Edits to a minibinder against a TNase-like protein

The surface this binder covers spans two helices, the edge of a strand and nearby loops, with both charged and nonpolar side chains on display. It belongs to a TNase-like domain-containing protein from Alphaproteobacteria.

Target: MICAAGFAGNLMSGADHVSGGDKESIPGPIAASVVEVTDGDTLVVRAYIWLDHEVETRVRLDGIDTPELKGGCEKEKRLARLSRDFVISWVKDRKIVLTDIKYDKYARRVIARVKTPAGEDLGQALIAAANARPYAGGKRQPWC

Starting minibinder, 64 residues: DEAELDASGEAYRMDEPENRRQILRRFESLAAELRRDGSPDAREELRAVERGIRMLRRLIAAEQ

Predicted complex (target, then binder):
Amino acid sequence: MICAAGFAGNLMSGADHVSGGDKESIPGPIAASVVEVTDGDTLVVRAYIWLDHEVETRVRLDGIDTPELKGGCEKEKRLARLSRDFVISWVKDRKIVLTDIKYDKYARRVIARVKTPAGEDLGQALIAAANARPYAGGKRQPWC
Amino acid sequence: DEAELDASGEAYRMDEPENRRQILRRFESLAAELRRDGSPDAREELRAVERGIRMLRRLIAAEQ
């Protein structure tokens, strides 16, 4: 049932943005390790999908927005480096889990929450340190 | 070195040697700059940087 045509149909209507309970969502937890931090809201992880199988995938942190590294002003670029460095420090030498995983077909990545096994949420940590803002889609608030 | 993994010159690979103390120094340097600036925008930014510094110090302490 899960592997049936439902996924095929979802491919055709993939314009619907992230929503909880999406047909293509995987609740997790899925164990992963971080391979690369691209910027404050985007990572590359190695997800351990079962036993000795793993996939490398890009992860966009769900529910937050961070400044752009190639932003329109120096303040935005500076804040973007701070957000990236915060993420590097937060994940370094730690195993993480992915939860509430959704496929973002248009960007060829997944959207997910990144947590420690103990439940600490990276996106929430970023917001608490003012290195990210809550974001649910739509128009981004300016960083300049 | 491992530059081939830096597609935009800004990405950071986790097998690079940088550590939390190096990152903390960058936050502290920016905090000092913002304190010297003193403008309302700099004071607002400084509060965010100081929260980041506290988090980094906690993470470094937990490495022990």

Every structure here is predicted, and every verdict on binding is computed from those structures rather than measured. Each mutant is made from the working design, the best so far. Edited residues belong to the binder, and the partners they touch belong to the target.

Problem. Binder A11 rests against target E36, and R26 forms a salt bridge with D85. Is the A11N, R26K mutant predicted to bind better than the start, worse, or the same?

Solution. About the same, so the start stays. N11 adds a hydrogen bond to E36 and touches T38, while binder E10 loses its salt bridge to R84. K26 still pairs with D85, suggesting that either positive side chain serves.

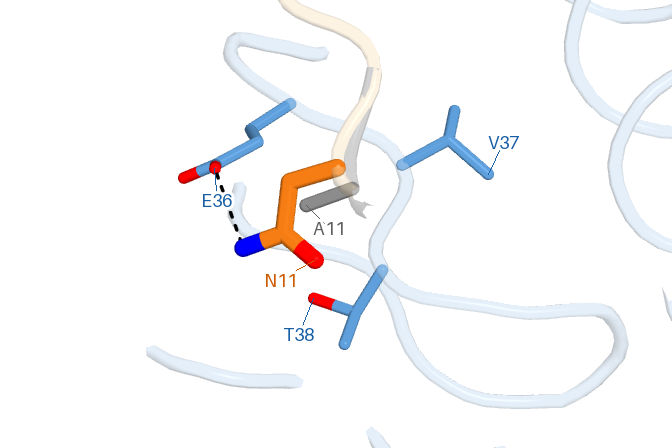
A11N beside target E36, V37 and T38, with the old side chain gray, the new one orange and target residues blue. The close-ups each come from a single predicted structure, whose polar contacts are dashed; only those that persist from model to model count as bonds in the text.

Problem. Binder M14 nestles among target V34, V35, I88, V91 and K92, its backbone bonded to that of V35, while L56 grazes S89. Do M14I and L56K reduce predicted binding?

Solution. Yes, they reduce it. The mutant cannot be placed reliably. Branched isoleucine may fit less well than flexible methionine, but either edit could be responsible.

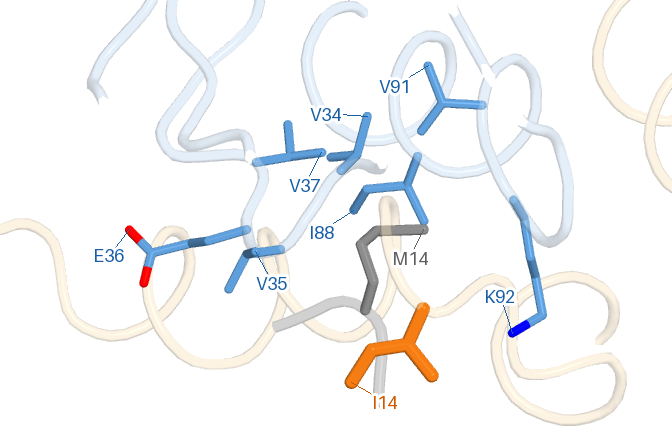
M14I laid onto the earlier pose, near target V34, V35, I88 and V91.

Problem. Binder A48, in helix 3, touches target A130. Classify predicted binding after A48M as increased, decreased or unchanged.

Solution. Greatly increased, and this becomes the working design. M48 keeps A130 and reaches L79 and W143, probably filling nonpolar space that alanine leaves empty. Binder R51 also gains a hydrogen bond to the I127 backbone.

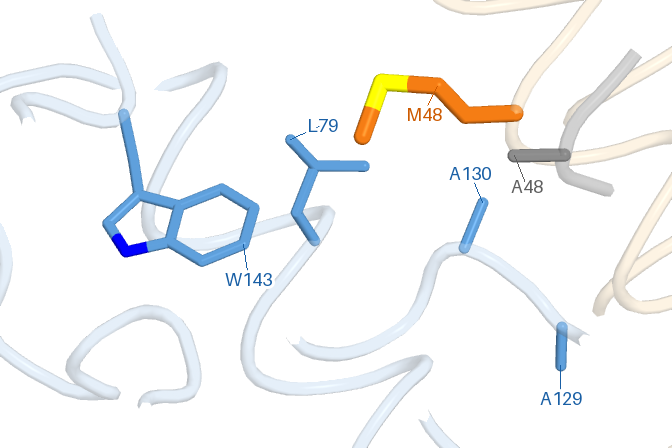
A48M with target L79, A129, A130 and W143.

Problem. Binder L30, in helix 2, lies against target L82. Is L30F better, worse or the same for modelled binding?

Solution. Far worse. F30 touches R78 and L82, but binder R51 loses its hydrogen bonds to the I127 and A128 backbone. The bulkier ring may shift how the binder sits.

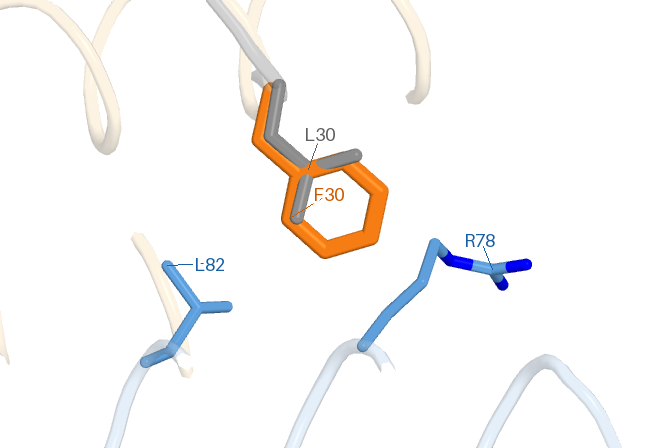
L30F with target R78 and L82.

Problem. Binder R20, in helix 2, hydrogen-bonds to the backbone of target S89 and K92, close to the positive R94. Does R20Y reduce expected binding?

Solution. Yes, sharply, and no dependable pose emerges. Tyrosine removes the like charge, but presumably cannot reproduce arginine's bonds to backbone carbonyls.

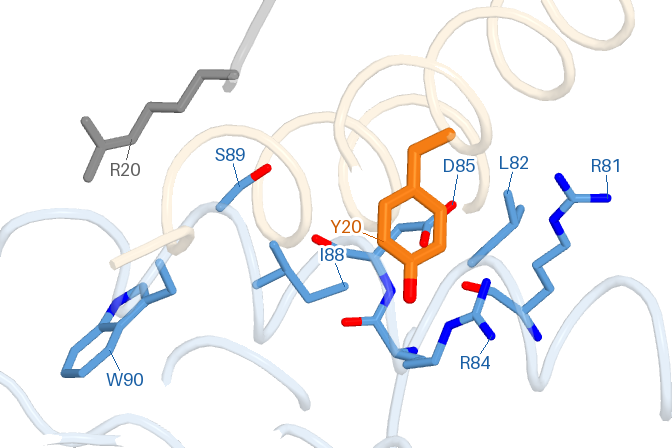
R20Y laid onto the earlier pose, near target D85, I88, S89 and W90.

Problem. Binder V49, in helix 3, touches target L82. Is predicted binding increased, decreased or unchanged by V49F?

Solution. Greatly decreased. F49 still touches L82, but hydrogen bonds from binder R51 to I127 and from G52 to A129 disappear. The ring may prop the helix away from the target.

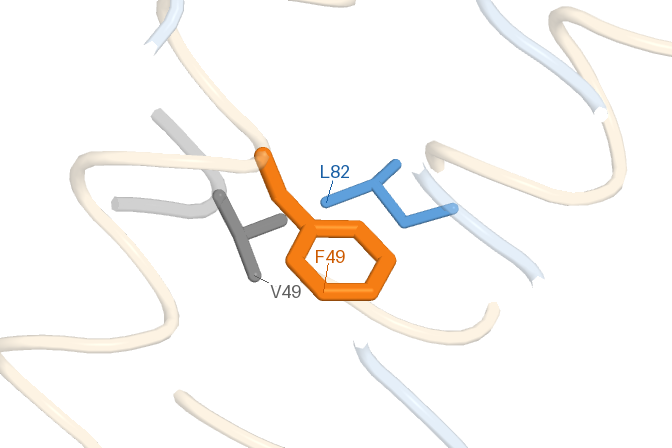
V49F with target L82.

Problem. Binder E16 makes a backbone hydrogen bond to target K92, and I23 sits against D85, I88 and S89. Should we expect E16W with I23K to bind better, worse or the same?

Solution. Far worse in the prediction, with no trustworthy placement. Burying a charge beside I88 is a plausible cost, though the tryptophan may contribute.

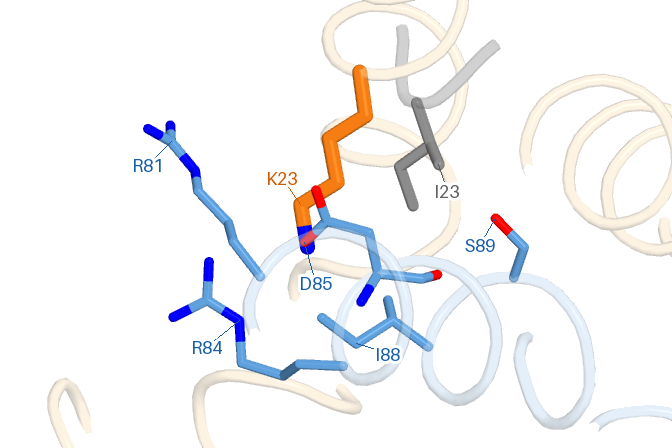
I23K laid onto the earlier pose, near target D85, I88 and S89.

Problem. In the working design, binder L56 leans on target F86. Does L56H reduce modelled binding?

Solution. Yes, it does. H56 hydrogen-bonds to S89 but leaves F86, and the polar contact apparently fails to repay the lost nonpolar one.

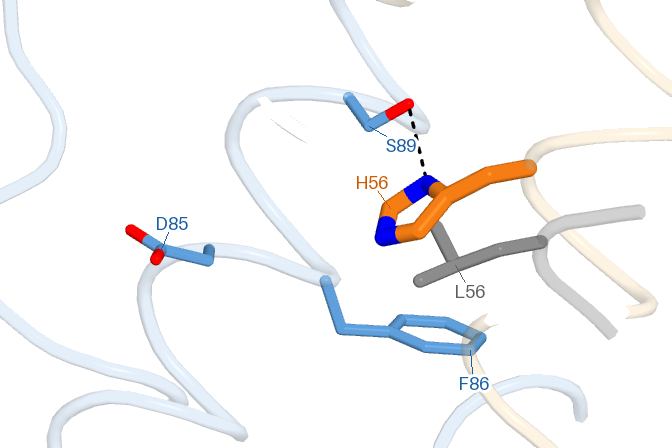
L56H with target D85, F86 and S89.

Problem. Binder L59, late in helix 3, touches target S89 and W90. Classify predicted binding after L59Y as increased, decreased or unchanged.

Solution. Greatly decreased. Y59 meets F86 and hydrogen-bonds to W90, yet binder R51 and G52 lose their bonds to I127 and A129. Accommodating the ring may displace the rest of the helix.

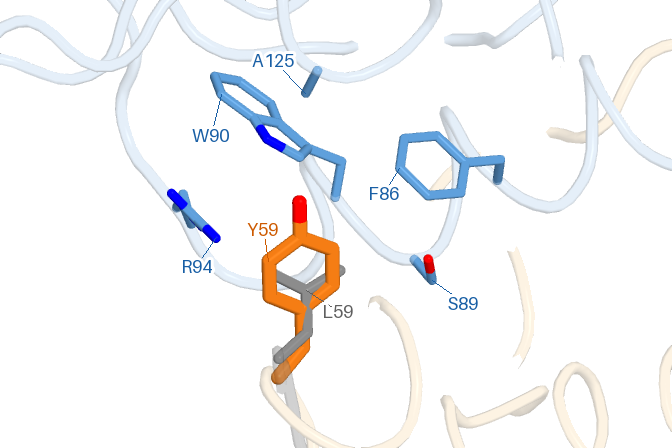
L59Y with target F86, S89 and W90.

Problem. Binder G9, in helix 1, just brushes target L69, and loop residue R13 skims V35 and E36. Is G9W with R13K better, worse or the same for computed binding?

Solution. Far worse, and the pose is uncertain. Such light contacts explain little, although tryptophan may not fit where glycine does.

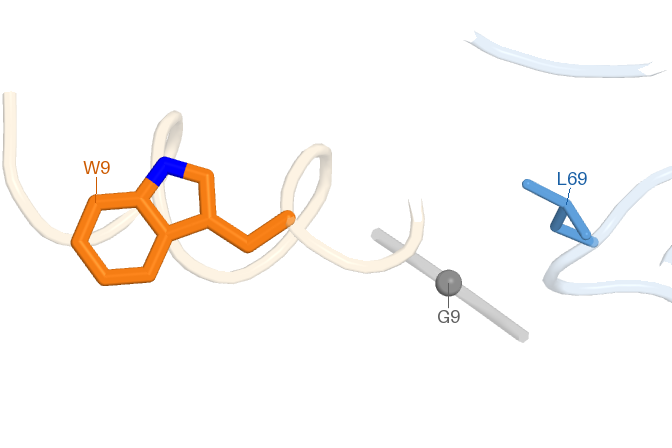
G9W laid onto the earlier pose, near target L69.

Problem. Binder E10 bonds through its backbone to target R84, and F27, in helix 2, rests on L82. Do E10G and F27Y reduce predicted binding?

Solution. No, they increase it, and both join the working design. G10 keeps the backbone bond. Y27 stays on L82 and hydrogen-bonds to its backbone and to N131. The added hydroxyl is an attractive explanation, but neither edit is tested alone.

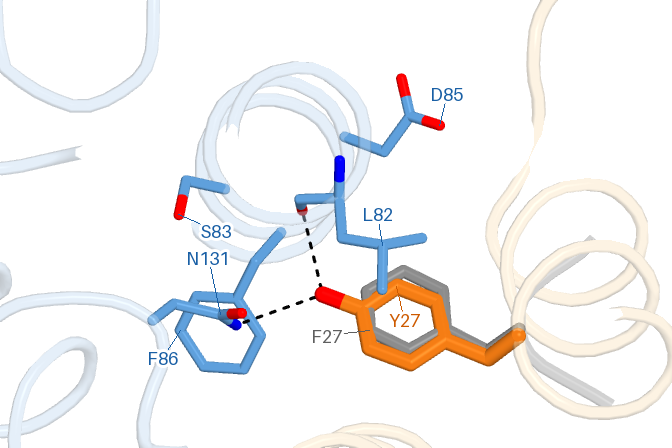
F27Y with target L82, F86 and N131.

Problem. Binder G10 holds that bond to target R84, and L56 touches F86. Is modelled binding increased, decreased or unchanged by G10Q with L56I?

Solution. Decreased. Q10 keeps the bond, but I56 hardly reaches F86, and binder R51 and G52 lose their bonds to A128 and A129. Leucine's shape or glycine's flexibility may be missed.

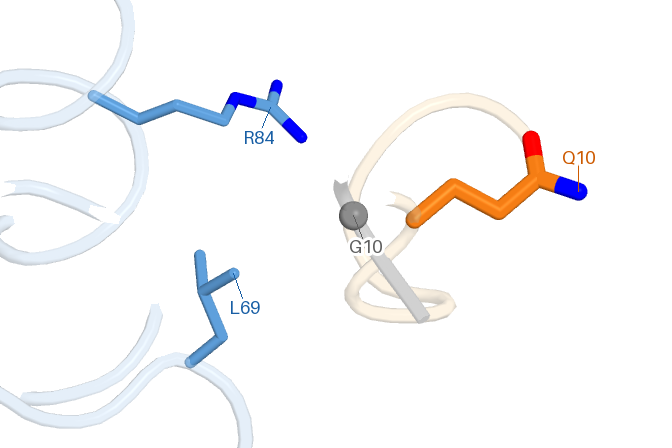
G10Q with target L69 and R84.

Problem. Binder G10 bonds to target R84, while I23 lies against D85, I88 and S89. Is G10W with I23Q predicted to bind better, worse or the same?

Solution. Far worse. W10 keeps the bond, and Q23 hydrogen-bonds to S89 and the D85 backbone but leaves I88. Binder Y27 also loses N131. Position 23 may need a nonpolar side chain, though the second edit again clouds the inference.

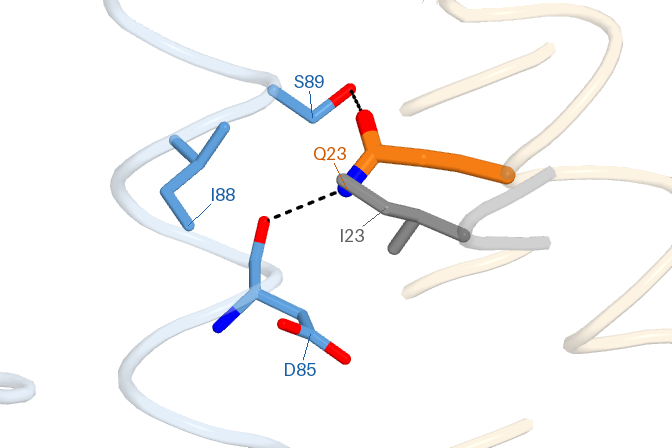
I23Q with target D85, I88 and S89.

Problem. Binder N19, in a loop, grazes target K92, and S29, in helix 2, has no lasting contact. Do N19S and S29R reduce expected binding?

Solution. No, they increase it, and both are carried forward. Neither gains a contact, so the cause is unclear. Elsewhere, binder M14 trades V91 and K92 for V37, P17 meets K92, and E45 meets K75.

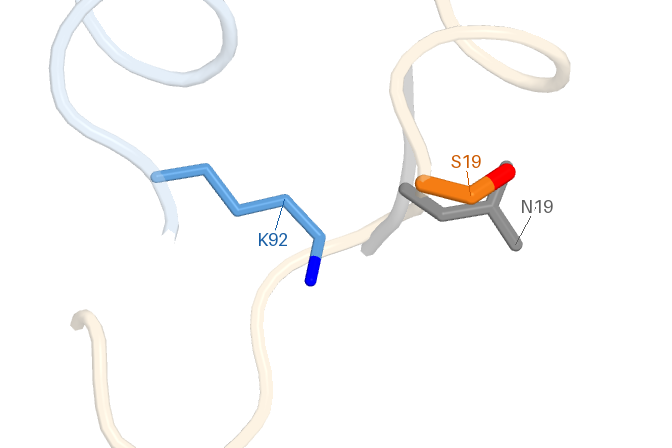
N19S with target K92.

Problem. Binder R20 bonds to the backbone of target S89 and K92, while E45 touches K75 and forms a salt bridge with R78. Classify predicted binding after R20E with E45K as increased, decreased or unchanged.

Solution. Greatly decreased, with no reliable pose. Glutamate's side chain cannot donate arginine's hydrogen bonds, and lysine would face positive neighbours. Either could explain the loss.

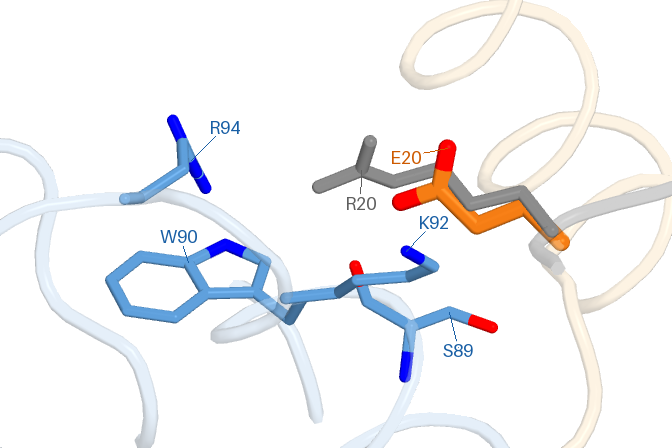
R20E laid onto the earlier pose, near target S89, K92 and R94.

Problem. Binder R51 bonds to the backbone of target I127 and A128, and L59 touches S89 and W90. Is R51H with L59I better, worse or the same for modelled binding?

Solution. Far worse, and the placement is unresolved. Histidine is probably too short for those bonds, though isoleucine may also fit poorly.

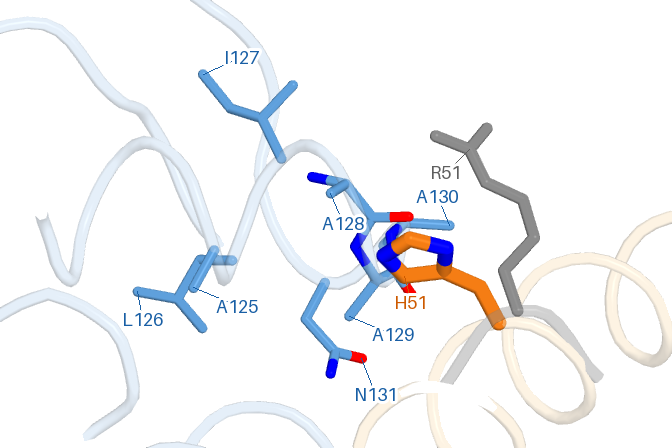
R51H laid onto the earlier pose, near target I127, A128, A129 and A130.

Problem. Binder E45 pairs with target R78, and G52 bonds backbone to backbone with A129. Do E45Q and G52I reduce predicted binding?

Solution. Yes, greatly, leaving no convincing pose. Glutamine gives up the charge and isoleucine may block a close approach, but their effects cannot be separated.

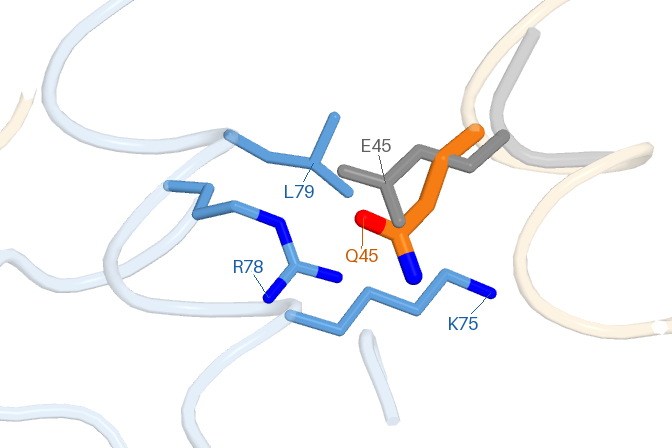
E45Q laid onto the earlier pose, near target K75, R78 and L79.

The best design carries E10G, N19S, F27Y, S29R and A48M. It has a confidently modelled interface and is predicted to bind far better than the start.

Final design: DEAELDASGGAYRMDEPESRRQILRRYERLAAELRRDGSPDAREELRMVERGIRMLRRLIAAEQ

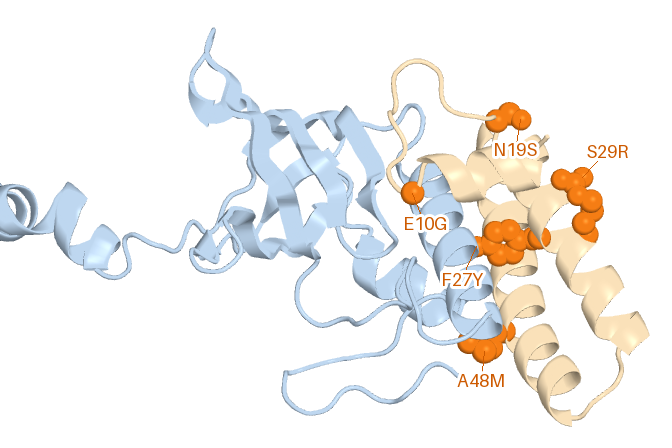
The final complex, with the target pale blue, the binder pale orange and side chains that differ from the start as orange spheres.

What, then, does this target want? Most clearly, the predictions favor a long nonpolar side chain at binder position 48, reaching target L79, A130 and W143. They favor arginine at 20 for bonding to the target backbone, and moderate aliphatic side chains at 30, 49, 56 and 59 against target L82, F86 and W90.

On the weaker evidence of paired edits, they favor methionine at 14 beside the strand, isoleucine at 23, tyrosine at 27, arginine at 51 and glycine at 9, 10 and 52. A positive residue at 26 and a negative one at 45 complement target D85 and R78. They disfavor aromatic rings at 30, 49 and 59, and polar replacements at 23 and 56, even where these offer a new hydrogen bond.